Side-chain replacements in a minibinder against ferrous iron transport protein A

The target is ferrous iron transport protein A from Actinomycetota.

Target sequence: MHDAEKHGFDPHACETCSLACARKGDHLEIVSVDDGHARIQALRFGMAEGACVECITRIPAGPIVLMSGRQEIAVGRSLADRIQVRRTARR

Starting binder sequence: ESAAEQRARNAREQIKVLERAGPKKYGKLYEKNLKILRRIAENPEQPIAAMRAALAELGDDDDDDDDGDAAALLRKIWDKVFGGGAVAVPQRSQ

The predicted pose of the binder on its target:
């Protein structure tokens, strides 16, 4: 949660946040991915560290839909929580 | 075990979970998520298209319902439909 603010919902996180916090229209860079299954999934779907994705839409409490290159990806919230991103300049 | 068939089966199971709990427990998230799950169950090979079509029909919710008990329950529902992972839909023109 646990703030509905635009950013800064966690005082110790500066520019990075969980992919689960992405909003429609955000352009994001993958900063880090938790080890294990999440990293394997991220690599498989083009969400490796340094990759840039765009949040196309999100379902409240549900999956987050990204565009990675030419591929649409629906990411479940459990996986999204293990992927850290930072917002980049909107394009 | 095709991923699409399993997704449809899981979606139908979670529809039953949602319906048994009823709209009272899920508040205004009830109808939107139920409709999305039904569309996924009906078109399991194109889950992203199903999700977007349902959102277009119901409109985007400006609600802050990503927290609270209803949202937590819905996150568990969605984890079971997506297996706690991701689904990619190829956009190739082949």
């Amino acid at each position: 949660m646990h703030d509905a603010e635009k950013h800064g919902f966690d005082p110790h996180a500066c520019e990075t946040c969980s992919l689960a916090c992405a909003r429609k229209g955000d352009h994001l860079e993958i900063v880090s991915v938790d080890d294990g299954h999440a990293r394997i999934q991220a690599l498989r779907f083009g969400m490796a560290e340094g990759a840039c994705v765009e949040c196309i839409t999100r379902i409240p409490a549900g999956p987050i839909v990204l565009m990675s290159g030419r591929q649409e990806i629906a990411v479940g919230r459990s996986l999204a929580d293990r992927i850290q991103v930072r917002r980049t300049a909107r394009r | 075990e095709s991923a699409a068939e399993q997704r449809a089966r899981n979606a139908r199971e979670q529809i039953k979970v949602l319906e048994r709990a009823g709209p009272k427990k899920y508040g205004k998230l009830y109808e939107k998520n139920l409709k999305i799950l039904r569309r996924i169950a009906e078109n399991p090979e194109q889950p992203i298209a199903a999700m977007r079509a349902a959102l277009a029909e119901l409109g985007d919710d400006d609600d802050d319902d990503d927290d609270g008990d209803a949202a937590a329950l819905l996150r568990k529902i969605w984890d079971k439909v997506f297996g706690g992972g991701a689904v990619a839909v190829p956009q190739r023109s082949q």

Every structure and every effect on binding described here comes from computation, not from measurement.

1. The first candidate changes binder arginine 75 to lysine, and predicted binding is essentially unchanged. Either side chain in the fourth helix rests against target Arg77, so the like charges remain close, although lysine also reaches target Ala61. The starting design remains the current lead.

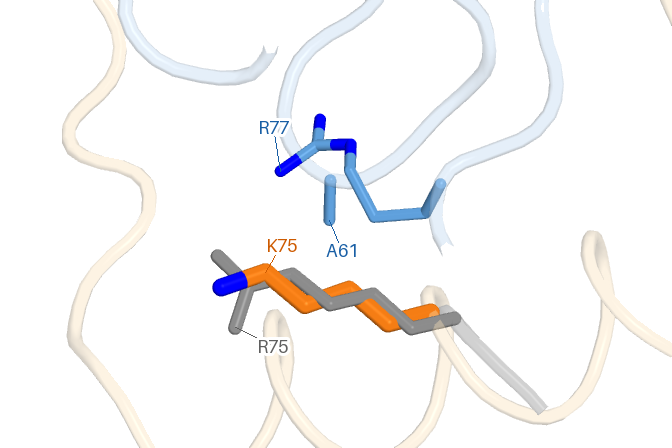
Arginine 75 to lysine near target Ala61 and Arg77, with the old side chain gray, the new one orange and target residues blue. Only one of the repeated predictions is pictured each time, with dashes for its possible hydrogen bonds; a bond that most other predictions lack is treated as absent in the text.

2. Changing leucine 29 to tyrosine, arginine 52 to lysine and arginine 92 to proline is predicted to be tolerated, without displacing the lead. The larger Tyr29 covers target Ala61 as well as Pro60, Lys52 preserves the salt bridge to target Glu72, and loop position 92 has no lasting contact either way.

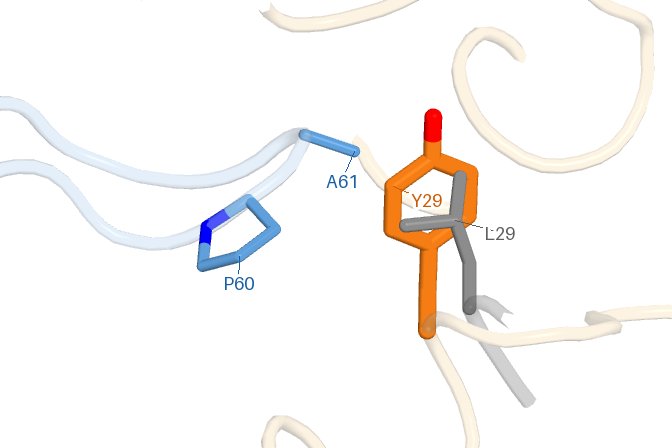
Leucine 29 to tyrosine, beside target Pro60 and Ala61.

3. Together, isoleucine 48 to valine, methionine 51 to leucine and valine 87 to isoleucine are predicted to impair binding. In the third helix, position 48 loses target Ile73 and position 51 loses target Pro63, suggesting that the shorter side chains underfill this nonpolar surface. Strand residue 87 keeps its backbone hydrogen bond to target Ala74.

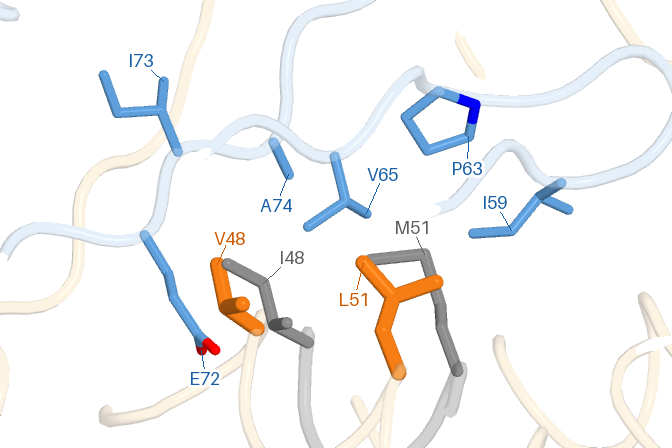
Isoleucine 48 to valine and methionine 51 to leucine, with target Ile59, Pro63 and Ile73.

4. With isoleucine 36 to serine, aspartate 63 to glutamate and leucine 74 to methionine, predicted binding is stronger. Ser36 largely withdraws from target Ile59, which binder Leu55 now contacts. Glu63 grazes target Arg23, and Met74 stays against target Ala61, now joined by binder Leu29. Binder Asp62 gains a hydrogen bond to the backbone of target Lys24. No single replacement can be credited, and all three enter the current lead.

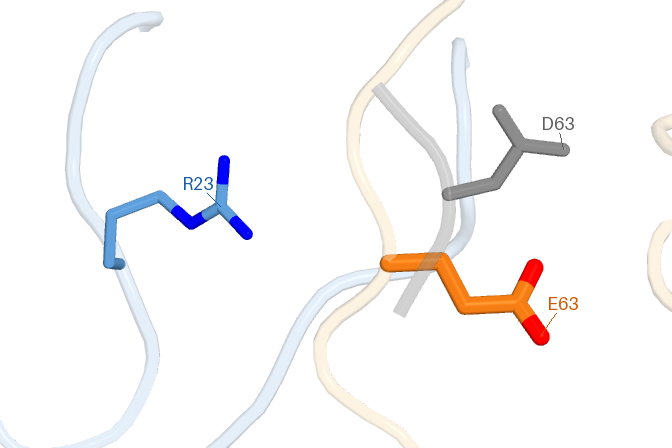
Aspartate 63 to glutamate near target Arg23, with the old binder superimposed on the new pose.

5. Isoleucine 48 to leucine is predicted to destabilize the complex severely. Leucine retains target Glu72, Ile73 and Ala74 and adds Val65, while the binder's acidic loop loses hydrogen bonds to target Thr57 and Lys24. The different branching may disturb how the binder sits, but local contacts do not explain so large a penalty.

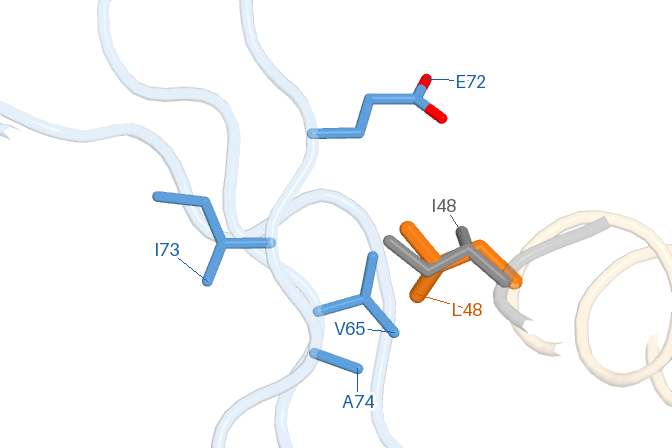
Isoleucine 48 to leucine, among target Val65, Glu72, Ile73 and Ala74.

6. Changing arginine 75 to phenylalanine leaves predicted binding about level, and the lead stands. The ring keeps contact with target Arg77 and adds Ala61, while binder Asp66 gains a salt bridge to that arginine. A positive charge at position 75 thus appears dispensable.

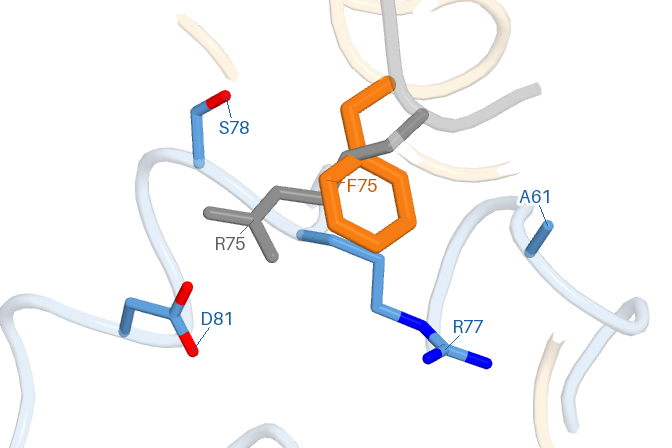
Arginine 75 to phenylalanine, near target Ala61 and Arg77.

7. The combination of isoleucine 48 to valine, aspartate 62 to tyrosine and valine 89 to isoleucine is predicted to be damaging. Val48 again misses target Ile73. Tyr62 moves to target Pro60, abandoning a salt bridge to target Arg23 and the Lys24 hydrogen bond, and neighbouring binder aspartates lose salt bridges too. Either change could contribute, whereas Ile89 preserves backbone pairing with target Glu72.

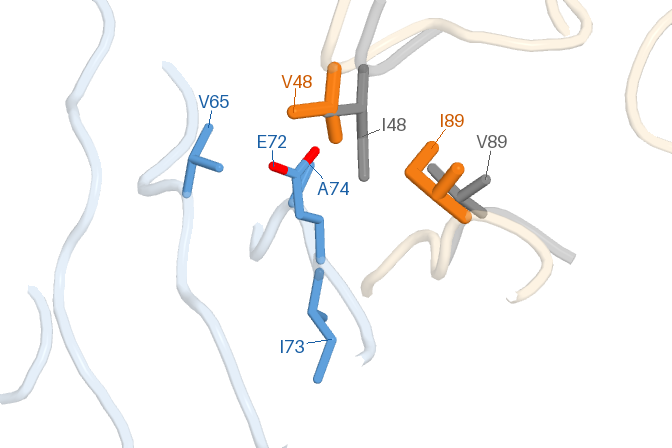
Isoleucine 48 to valine and valine 89 to isoleucine, with target Glu72, Ile73 and Ala74.

8. This candidate carries leucine 29 to lysine, arginine 75 to glutamate and alanine 86 to glycine, and its predicted binding is weaker. Lys29 loses target Ala61, and Gly86, lacking a methyl group, only brushes target Phe45 and Val75. Glu75 forms no salt bridge with target Arg77 despite its opposite charge. Reduced nonpolar packing is a plausible cause.

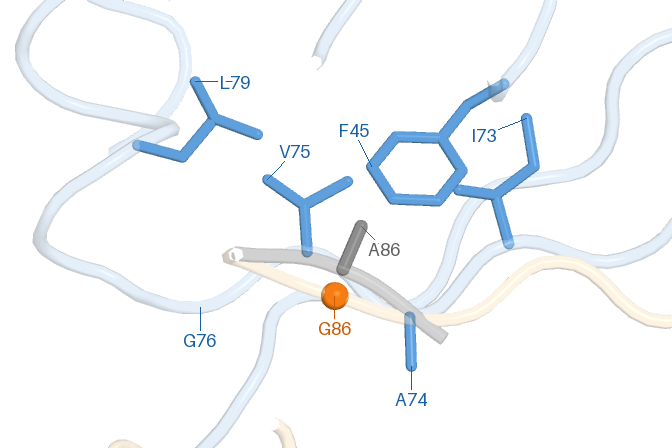
Alanine 86 to glycine, facing target Phe45 and Val75.

9. Lysine 32 to methionine is predicted to be neutral and is not retained. Both side chains lie against target Pro60 from the second helix, so this contact probably depends on their hydrocarbon portions more than on charge.

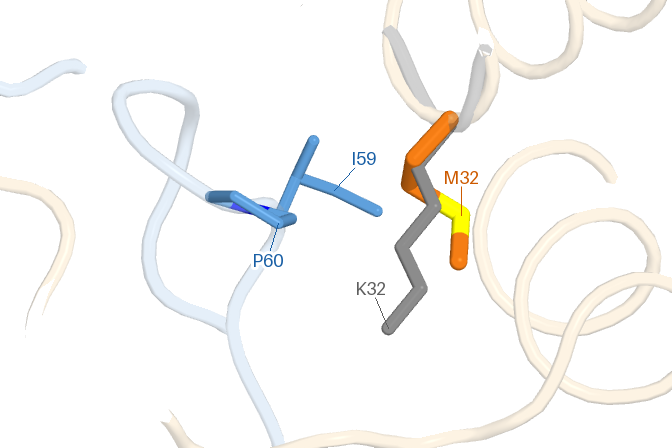
Lysine 32 to methionine, beside target Ile59 and Pro60.

10. Replacement of phenylalanine 82 by histidine is predicted to impair binding greatly. The loop phenylalanine covers target Pro63 and Ala74, a nonpolar patch that may suit a polar ring poorly. This candidate cannot be placed reliably on the target, however, so its contacts offer no explanation.

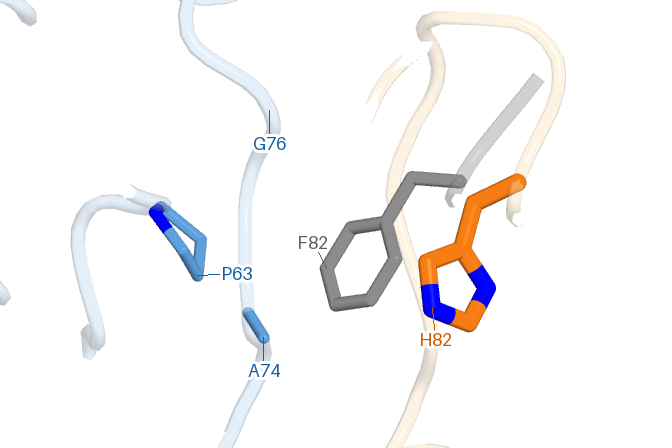
Phenylalanine 82 to histidine, with target Pro63, Ala74 and Gly76.

11. After leucine 55 to phenylalanine, predicted binding is weaker. This third-helix position keeps target Ile59 but trades Thr57 for Pro60. Binder Lys32 loses that proline, and binder Asp60 loses its bonds to target Lys24 and Thr57, as though the bulkier ring displaces its neighbours.

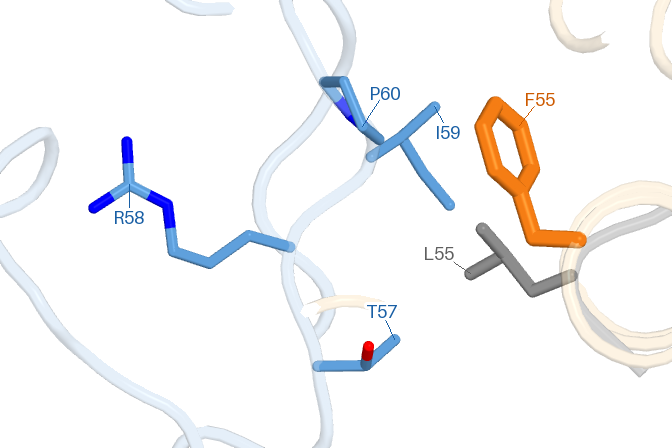
Leucine 55 to phenylalanine, near target Thr57, Ile59 and Pro60.

12. Arginine 75 to lysine, alanine 86 to methionine and alanine 88 to arginine are jointly predicted to be tolerated. Lys75 gains a salt bridge to target Asp81, Met86 extends to target residues including Met47, Ile73 and Leu79, and Arg88 hydrogen bonds to target Gln71. These added contacts bring no clear advantage, and the lead is unchanged.

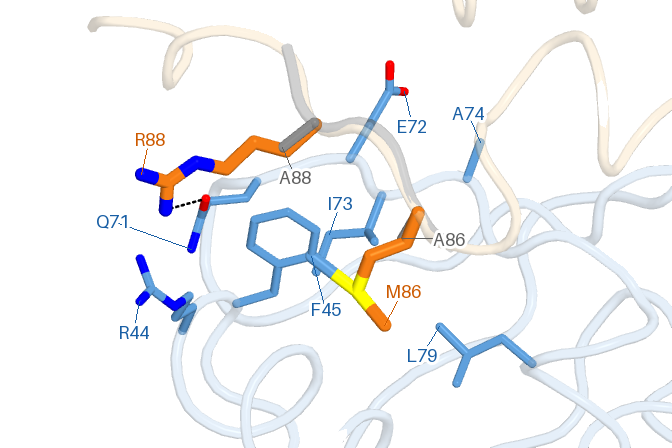
Alanine 86 to methionine and alanine 88 to arginine, with target Phe45, Gln71 and Leu79.

13. With phenylalanine 82 to asparagine, alanine 86 to valine and valine 87 to asparagine, predicted binding hardly moves. Asn82 only skims target Pro63, and the binder strand slips by one residue: Gly84 and Val86 take over backbone pairing with target Gly76 and Ala74, while Asn87 meets target Phe45 and Gln71. This rearrangement may offset the missing ring, but the candidate is not adopted.

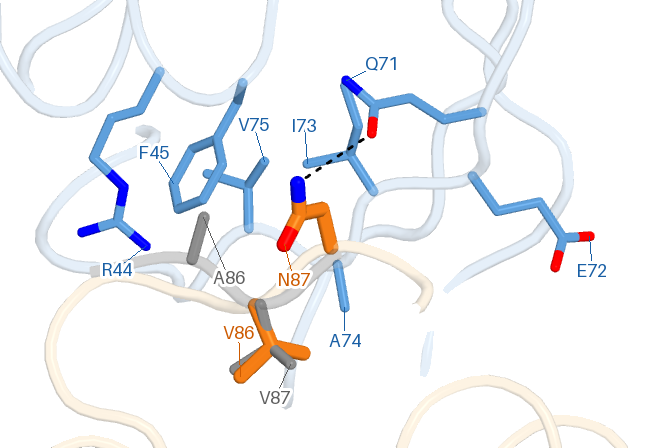
Valine 87 to asparagine and alanine 86 to valine, with target Phe45, Gln71 and Ala74.

14. Combining aspartate 65 to glutamate, phenylalanine 82 to valine and valine 87 to asparagine is predicted to destabilize the complex. The strand slips similarly, and Val82 keeps target Pro63 but loses Ala74. Glu65 gives up salt bridges to target Arg58 and Arg77 and a hydrogen bond to the target Ala61 backbone. Side-chain length may therefore matter here, although its effect is not isolated.

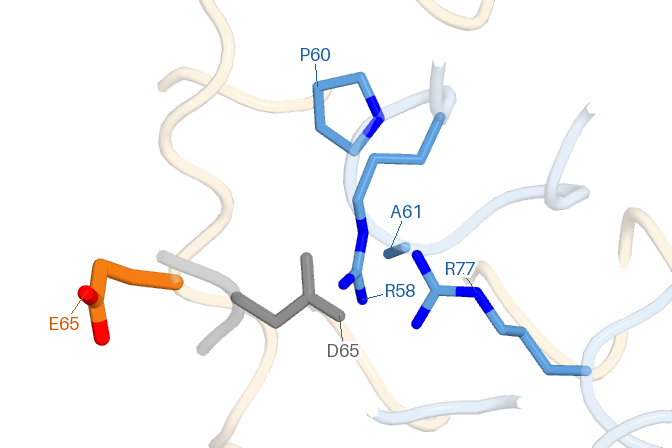
Aspartate 65 to glutamate, near target Arg58, Ala61 and Arg77.

15. Glutamine 91 to alanine is predicted to be advantageous. In the current lead, this glutamine just beyond the strand makes only glancing contact with target Arg70 and Gln71. Alanine settles against target Met67 and Arg70 and forms a backbone hydrogen bond with the latter, probably because a small side chain allows a closer approach. The replacement is carried forward.

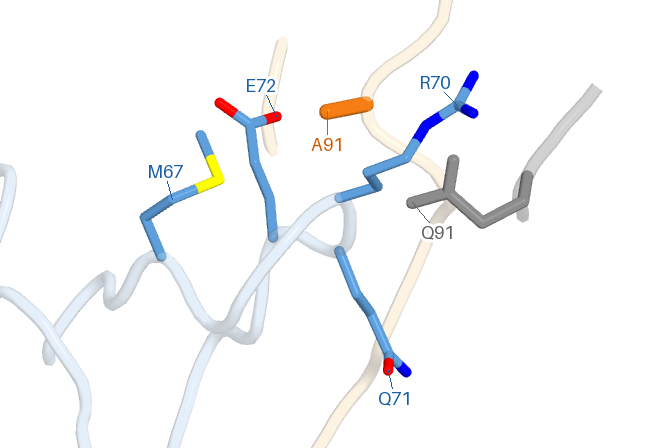
Glutamine 91 to alanine near target Met67 and Arg70, with the old binder superimposed on the new pose.

16. Arginine 52 to lysine, aspartate 64 to glutamate and glycine 83 to proline together are predicted to improve binding, and all are kept. Lys52 maintains the salt bridge to target Glu72, Glu64 exchanges one with target Arg23 for faint contact with Arg58, and position 83 still has no persistent partner. The contacts do not explain the gain, though proline might stiffen the loop preceding the strand.

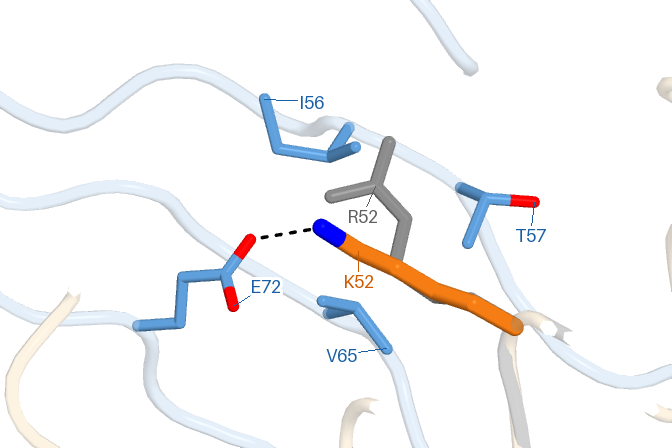
Arginine 52 to lysine, near target Val65 and Glu72.

This last candidate is the best overall, with a confidently modelled interface and far stronger predicted binding than the starting design. It carries Ser36, Lys52, Glu63, Glu64, Met74, Pro83 and Ala91.

Final binder sequence: ESAAEQRARNAREQIKVLERAGPKKYGKLYEKNLKSLRRIAENPEQPIAAMKAALAELGDDDEEDDDGDAAALMRKIWDKVFPGGAVAVPARSQ

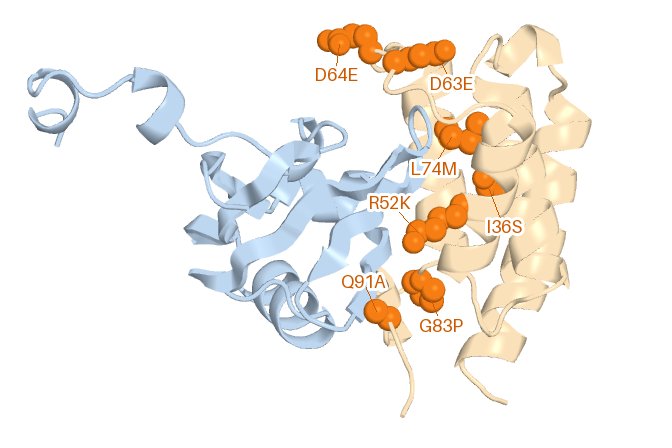
The final complex, with the target pale blue, the binder pale orange and side chains that differ from the start as orange spheres.

The predictions favor a binder whose residues 85, 87 and 89 pair through their backbones with target Gly76, Ala74 and Glu72, with a small residue at 91 extending that pairing to target Arg70. Alongside, they favor closely fitted nonpolar side chains: isoleucine at 48 against target Ile73, methionine at 51 and leucine at 55 around target Ile59, and phenylalanine at 82 over target Pro63. The favored charges are a basic residue at 52 for target Glu72, and aspartates at 60, 62 and 65 for target Arg23, Lys24, Arg58 and Arg77. Binder positions 32 and 75 are more permissive.

The clearest replacements to avoid are leucine at 48, histidine at 82 and phenylalanine at 55, each predicted to weaken binding on its own. Valine at 48, glycine at 86 and loss of the aspartates at 62 or 65 are also suspect, although that evidence comes only from combined replacements.